# A nanobody against a Rickettsiales DUF1016 domain-containing protein

The surface covered by this nanobody was a mostly helical patch of a DUF1016 domain-containing protein from Rickettsiales, where hydrophobic side chains lay among charged ones. All structures and binding changes described here were computed from predicted interfaces, not measured.

Target sequence, possibly a single domain: MTHFFEHSPLSVQFNSTLVLLNWEIGSRIDQDILKHKRADYGKQIISQLAKELQIKYGRGFDRASLFRMVQFSKFFPDQEIVATLSQQLSWSHFVEIIAISDELKRNYYIEMCRIERWSVRALRSKIDTMLYSANKKT

Starting nanobody: QVQLVESGGGLVQPGGSLRLSCAASRSLLNSFSTGWYRQAPGKERESVASHEFFGGTKYADSVKGRFTISRDNAKNTVYLQMNSLKPEDTAVYYCTTDWVDDDDPSWGQGTQVTVSS

Numbering runs sequentially along each chain, without an antibody scheme. Each mutant was made from, and compared with, the best design so far, called the template. Edited residues always belong to the binder.

## CDR3, CDR1 and the target's Lys43 and Arg63

With leucine in place of Ser31 in CDR1 and tryptophan in place of Asp98 in CDR3, predicted binding was severely impaired. Ser31 had only grazed target Phe67, whereas Asp98 had formed a salt bridge with target Lys43. The mutant could not be placed reliably on the target. Losing the charge pair was a plausible cause, although the two edits were not separated here.

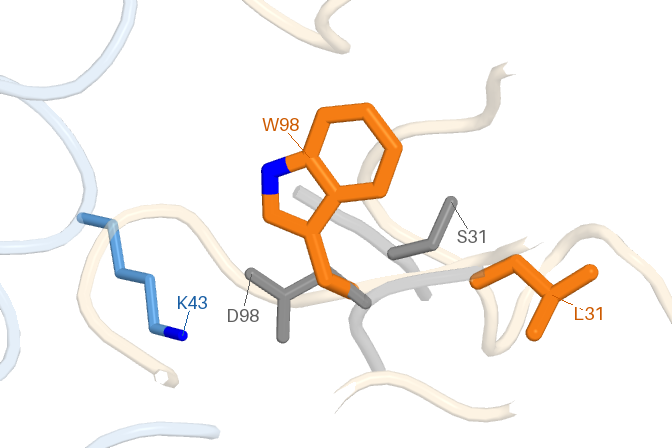
Leucine in place of Ser31 and tryptophan in place of Asp98, laid onto the template's pose near target Lys43, with old side chains gray, new ones orange and target residues blue. The close-ups each come from a single predicted structure, whose polar contacts are dashed; the text goes by what most predictions agree on, which may be fewer bonds.

Alanine in place of Val100 in CDR3 was predicted to leave binding about unchanged. Valine had rested against target Arg63, Ala64 and Phe67. Alanine kept only the Phe67 contact and the backbone hydrogen bond to Arg63, suggesting that valine's extra bulk was dispensable. The template was retained.

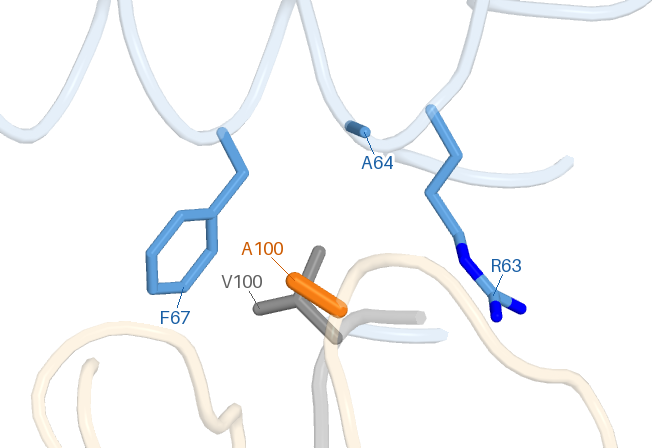
Alanine in place of Val100, with target Arg63, Ala64 and Phe67.

With serine in place of Val100, binding was expected to decrease relative to the template. Serine kept the same contacts as alanine, so its polar hydroxyl may have been unwelcome beside target Phe67. New contacts elsewhere, including a salt bridge from binder Lys58 to target Asp40, did not compensate.

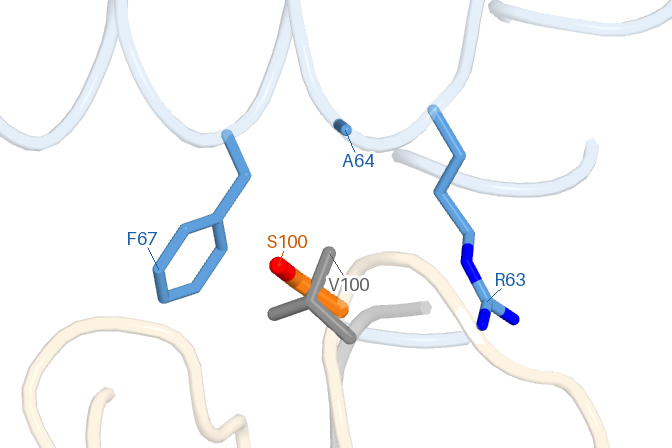
Serine in place of Val100, with target Arg63, Ala64 and Phe67.

Proline in place of Asp98 hurt computed binding badly, leaving no trustworthy placement on the target. Proline cannot form the salt bridge to target Lys43, and its ring may also have distorted CDR3. The starting design remained the template.

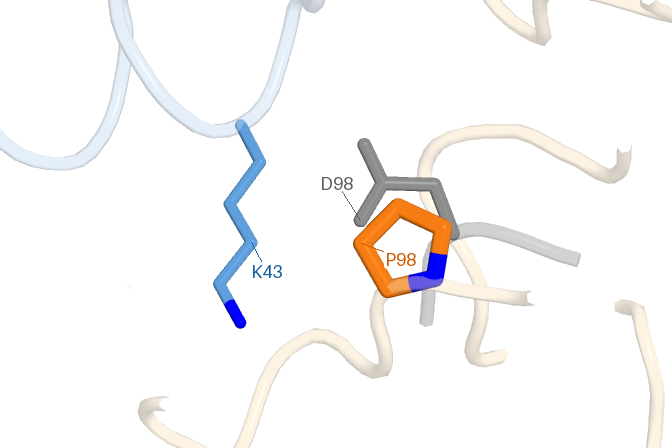
Proline in place of Asp98, with target Lys43.

## CDR1 and the target's Gln71 and Ser101

With serine in place of Leu29, the binder was predicted to grip the target about as well as before. The backbone hydrogen bond to target Gln71 persisted, while leucine's packing against target Ala99 and Ser101 gave way to hydrogen bonds with the Ala99 backbone and with Ser101. Polar contacts apparently substituted for nonpolar ones, but the edit was not kept.

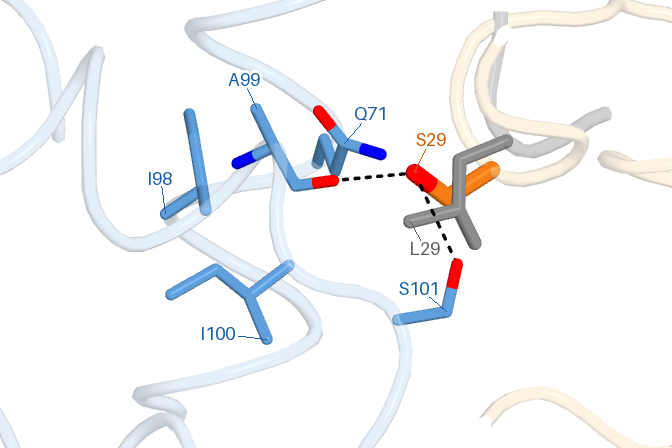
Serine in place of Leu29, with target Gln71, Ala99 and Ser101.

## CDR2 and the target's Phe67 and Asp40

When it came to glutamine in place of Phe53 in CDR2 and serine in place of Asp101 in CDR3, modelled binding got better. Phe53 had lain against target Phe67, Val70, Gln71 and Lys74, and glutamine kept only Phe67. Binder Phe54 exchanged target Ile33 and Gly42 for Leu34 and Phe67, while binder position 101 hardly reached the target before or after. The contacts did not clearly explain the gain, and neither edit could be credited alone. Both entered the template.

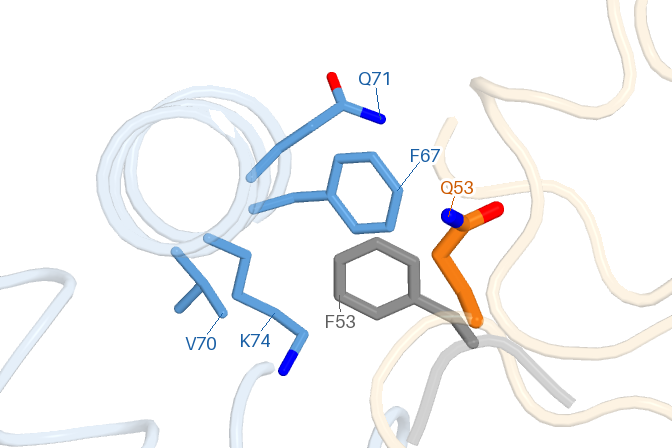
Glutamine in place of Phe53, with target Phe67, Val70, Gln71 and Lys74.

Predicted binding was improved with asparagine in place of Lys58 in CDR2. In the template, lysine had formed a salt bridge with target Asp40, whereas asparagine merely brushed target Ala39. Binder Phe54 traded target Leu34 back for Ile33, binder Glu52 came near the like-charged target Asp40, and CDR3 lost backbone hydrogen bonds to target Lys43. Exposed salt bridges often contribute little, and the repacking may have mattered more. This mutant became the template.

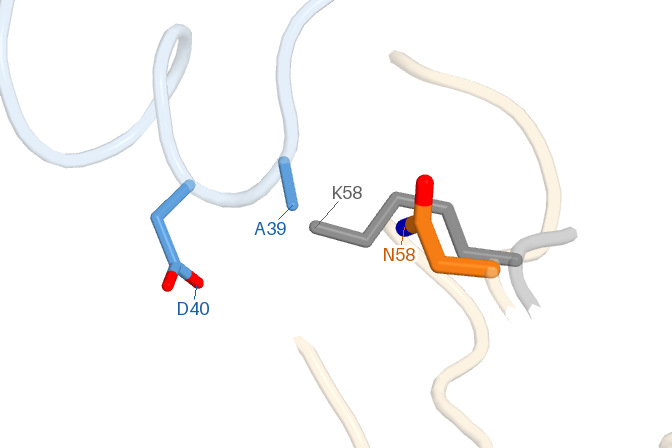
Asparagine in place of Lys58, with target Ala39 and Asp40.

Valine in place of Phe54 in CDR2 was predicted to weaken binding greatly. The ring had reached target Ile33, Ile46, Phe67, Val70, Gln71 and Lys74, but valine lost Ile46, Gln71 and Lys74. Although hydrophobic, it was probably too small to fill this site, and phenylalanine stayed.

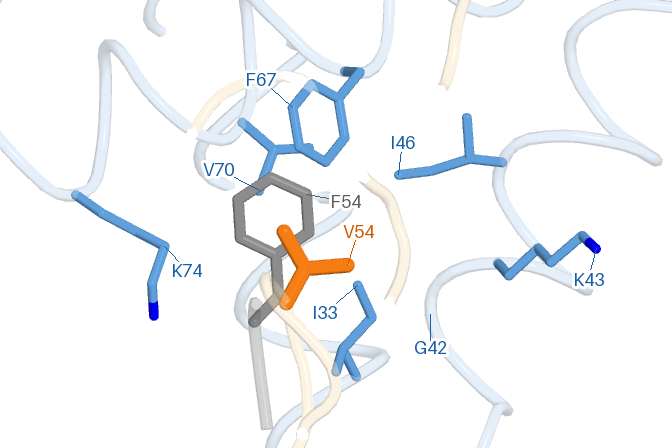
Valine in place of Phe54, with target Ile33, Ile46, Phe67, Val70 and Lys74.

## The three loops across the helical face

With arginine in place of Leu29 in CDR1 and lysine in place of Glu52 in CDR2, binding was expected to fall far below the template's. Arginine leaned on target Ala99, without leucine's backbone hydrogen bond to target Gln71 or its contact with target Ser101. Lysine met target Ala39 and removed the like-charge pairing with target Asp40. Binder Val100 also lost its backbone hydrogen bond to target Arg63. The lost backbone bonds may have outweighed any electrostatic relief, and neither edit was kept.

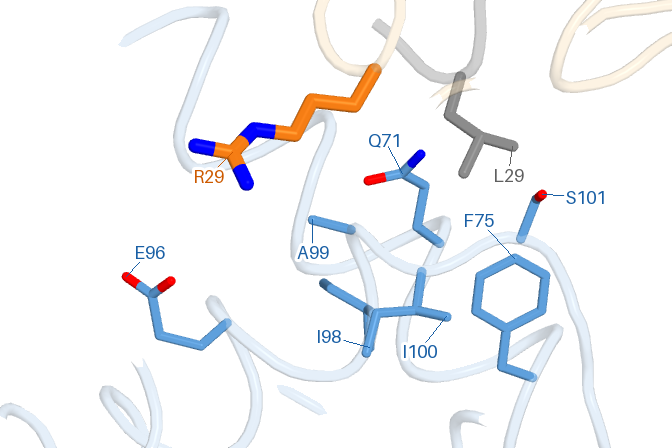
Arginine in place of Leu29, with target Gln71, Phe75, Ala99 and Ser101.

Binding was computed for serine in place of Phe32 in CDR1 and glutamate in place of Asp103 in CDR3, which together hurt it severely. Phe32 had spanned target Gly42, Lys43, Ile46, Arg63 and Phe67, while serine reached only Lys43 and Phe67. Binder position 103 went from a faint contact with target Arg63 to nothing consistent. Removal of the ring seemed the likelier cause, though it was not tested alone. The pair was dropped.

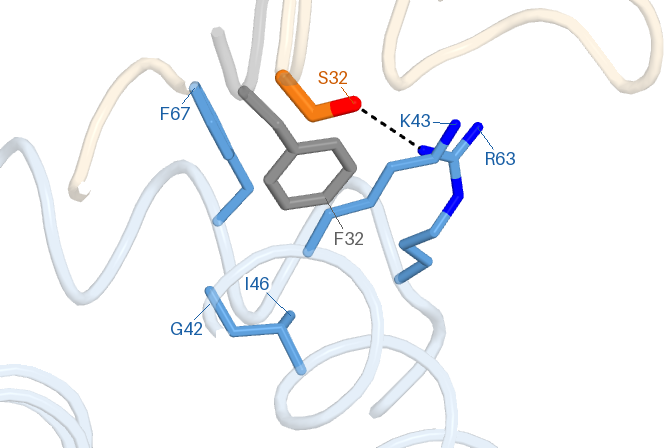
Serine in place of Phe32, with target Gly42, Lys43, Ile46, Arg63 and Phe67.

With tyrosine in place of both Glu52 and Asn58, the binder was modelled as gripping the target less well. Tyr52 settled against target Ala39 and Asp40 with no like charge, while Tyr58 had no stable partner where asparagine had skimmed Ala39. These contacts did not account for the decline, and the template stood.

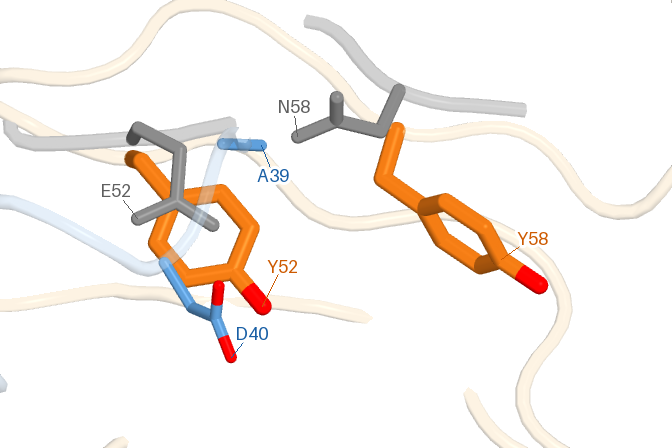
Tyrosine in place of Glu52 and Asn58, with target Ala39 and Asp40.

As for tyrosine in place of Phe54, predicted binding got much worse. Tyrosine kept target Ile46, Phe67, Val70 and Lys74 and gained Leu34 and a hydrogen bond to the Phe67 backbone, but lost Ile33 and Gln71. Accommodating a hydroxyl in this largely nonpolar site may have cost more than the new bond returned. The edit was discarded.

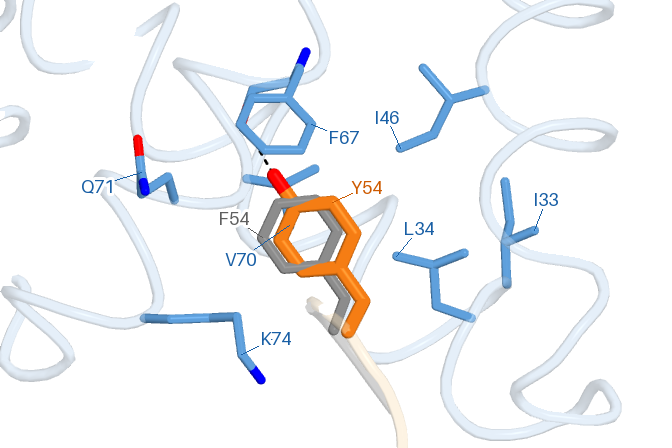
Tyrosine in place of Phe54, with target Ile33, Leu34, Ile46, Phe67 and Val70.

Predicted binding was preserved with methionine in place of Leu29. The backbone hydrogen bond to target Gln71 and the contact with target Ser101 remained, and the longer side chain also reached target Phe75. As with serine, the backbone bond seemed to matter more than side-chain identity. The template kept leucine.

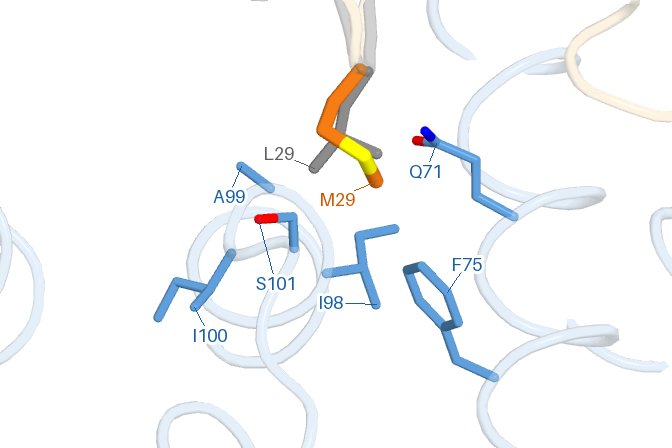
Methionine in place of Leu29, with target Gln71, Phe75 and Ser101.

Aspartate in place of Ser31 together with serine in place of Glu52 was predicted to weaken binding sharply. Ser31 had lightly touched target Phe67, and Glu52 had sat near target Asp40. No dependable bound structure emerged, so new contacts offered no explanation. Like the other mutants that replaced Glu52, this one carried a second edit that obscured the cause, and it was not kept.

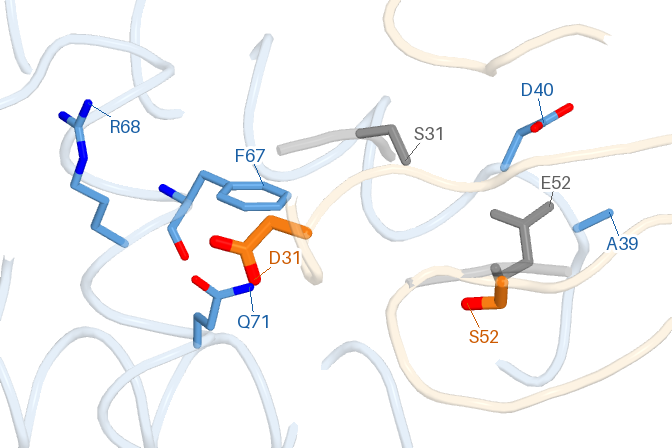
Serine in place of Glu52 and aspartate in place of Ser31, laid onto the template's pose, with target Asp40, Phe67 and Arg68.

With aspartate in place of Asn58 and histidine in place of Val100, binding was expected to drop steeply relative to the template. The mutant's position on the target was uncertain. Aspartate may have been repelled by target Asp40, and histidine may have been too large or polar for valine's place against target Ala64 and Phe67. Neither edit was isolated or carried forward.

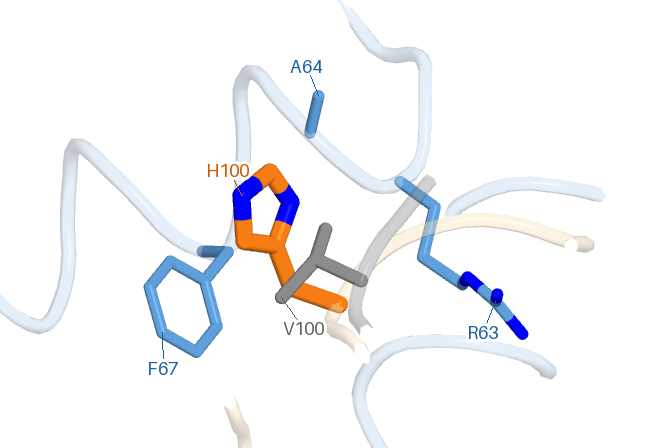
Histidine in place of Val100, laid onto the template's pose, with target Arg63, Ala64 and Phe67.

## The whole interface

The best design carried glutamine in place of Phe53, asparagine in place of Lys58 and serine in place of Asp101. It was predicted to bind far better than the starting nanobody, with a confidently modelled interface.

Final nanobody: QVQLVESGGGLVQPGGSLRLSCAASRSLLNSFSTGWYRQAPGKERESVASHEQFGGTNYADSVKGRFTISRDNAKNTVYLQMNSLKPEDTAVYYCTTDWVSDDDPSWGQGTQVTVSS

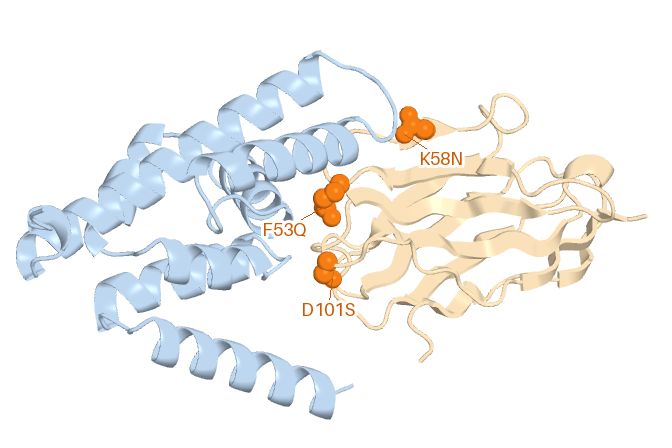
The final complex, with the target pale blue, the binder pale orange and side chains that differ from the start as orange spheres.

The predictions favored phenylalanine at binder position 54 and probably at 32, both against target Ile46 and Phe67. They also favored aspartate at binder position 98, facing target Lys43, and a small nonpolar residue at binder position 100, with its backbone bonded to target Arg63. Binder position 29 accepted leucine, serine or methionine, each preserving the backbone bond to target Gln71. Neutral polar residues suited binder position 58 and, as a pair, 53 and 101.

The changes to avoid in the binder, according to the predictions, were valine or tyrosine at 54, proline at 98 and serine at 100. Paired edits also cautioned, less directly, against shrinking Phe32 or replacing Glu52, despite the latter's nearness to target Asp40.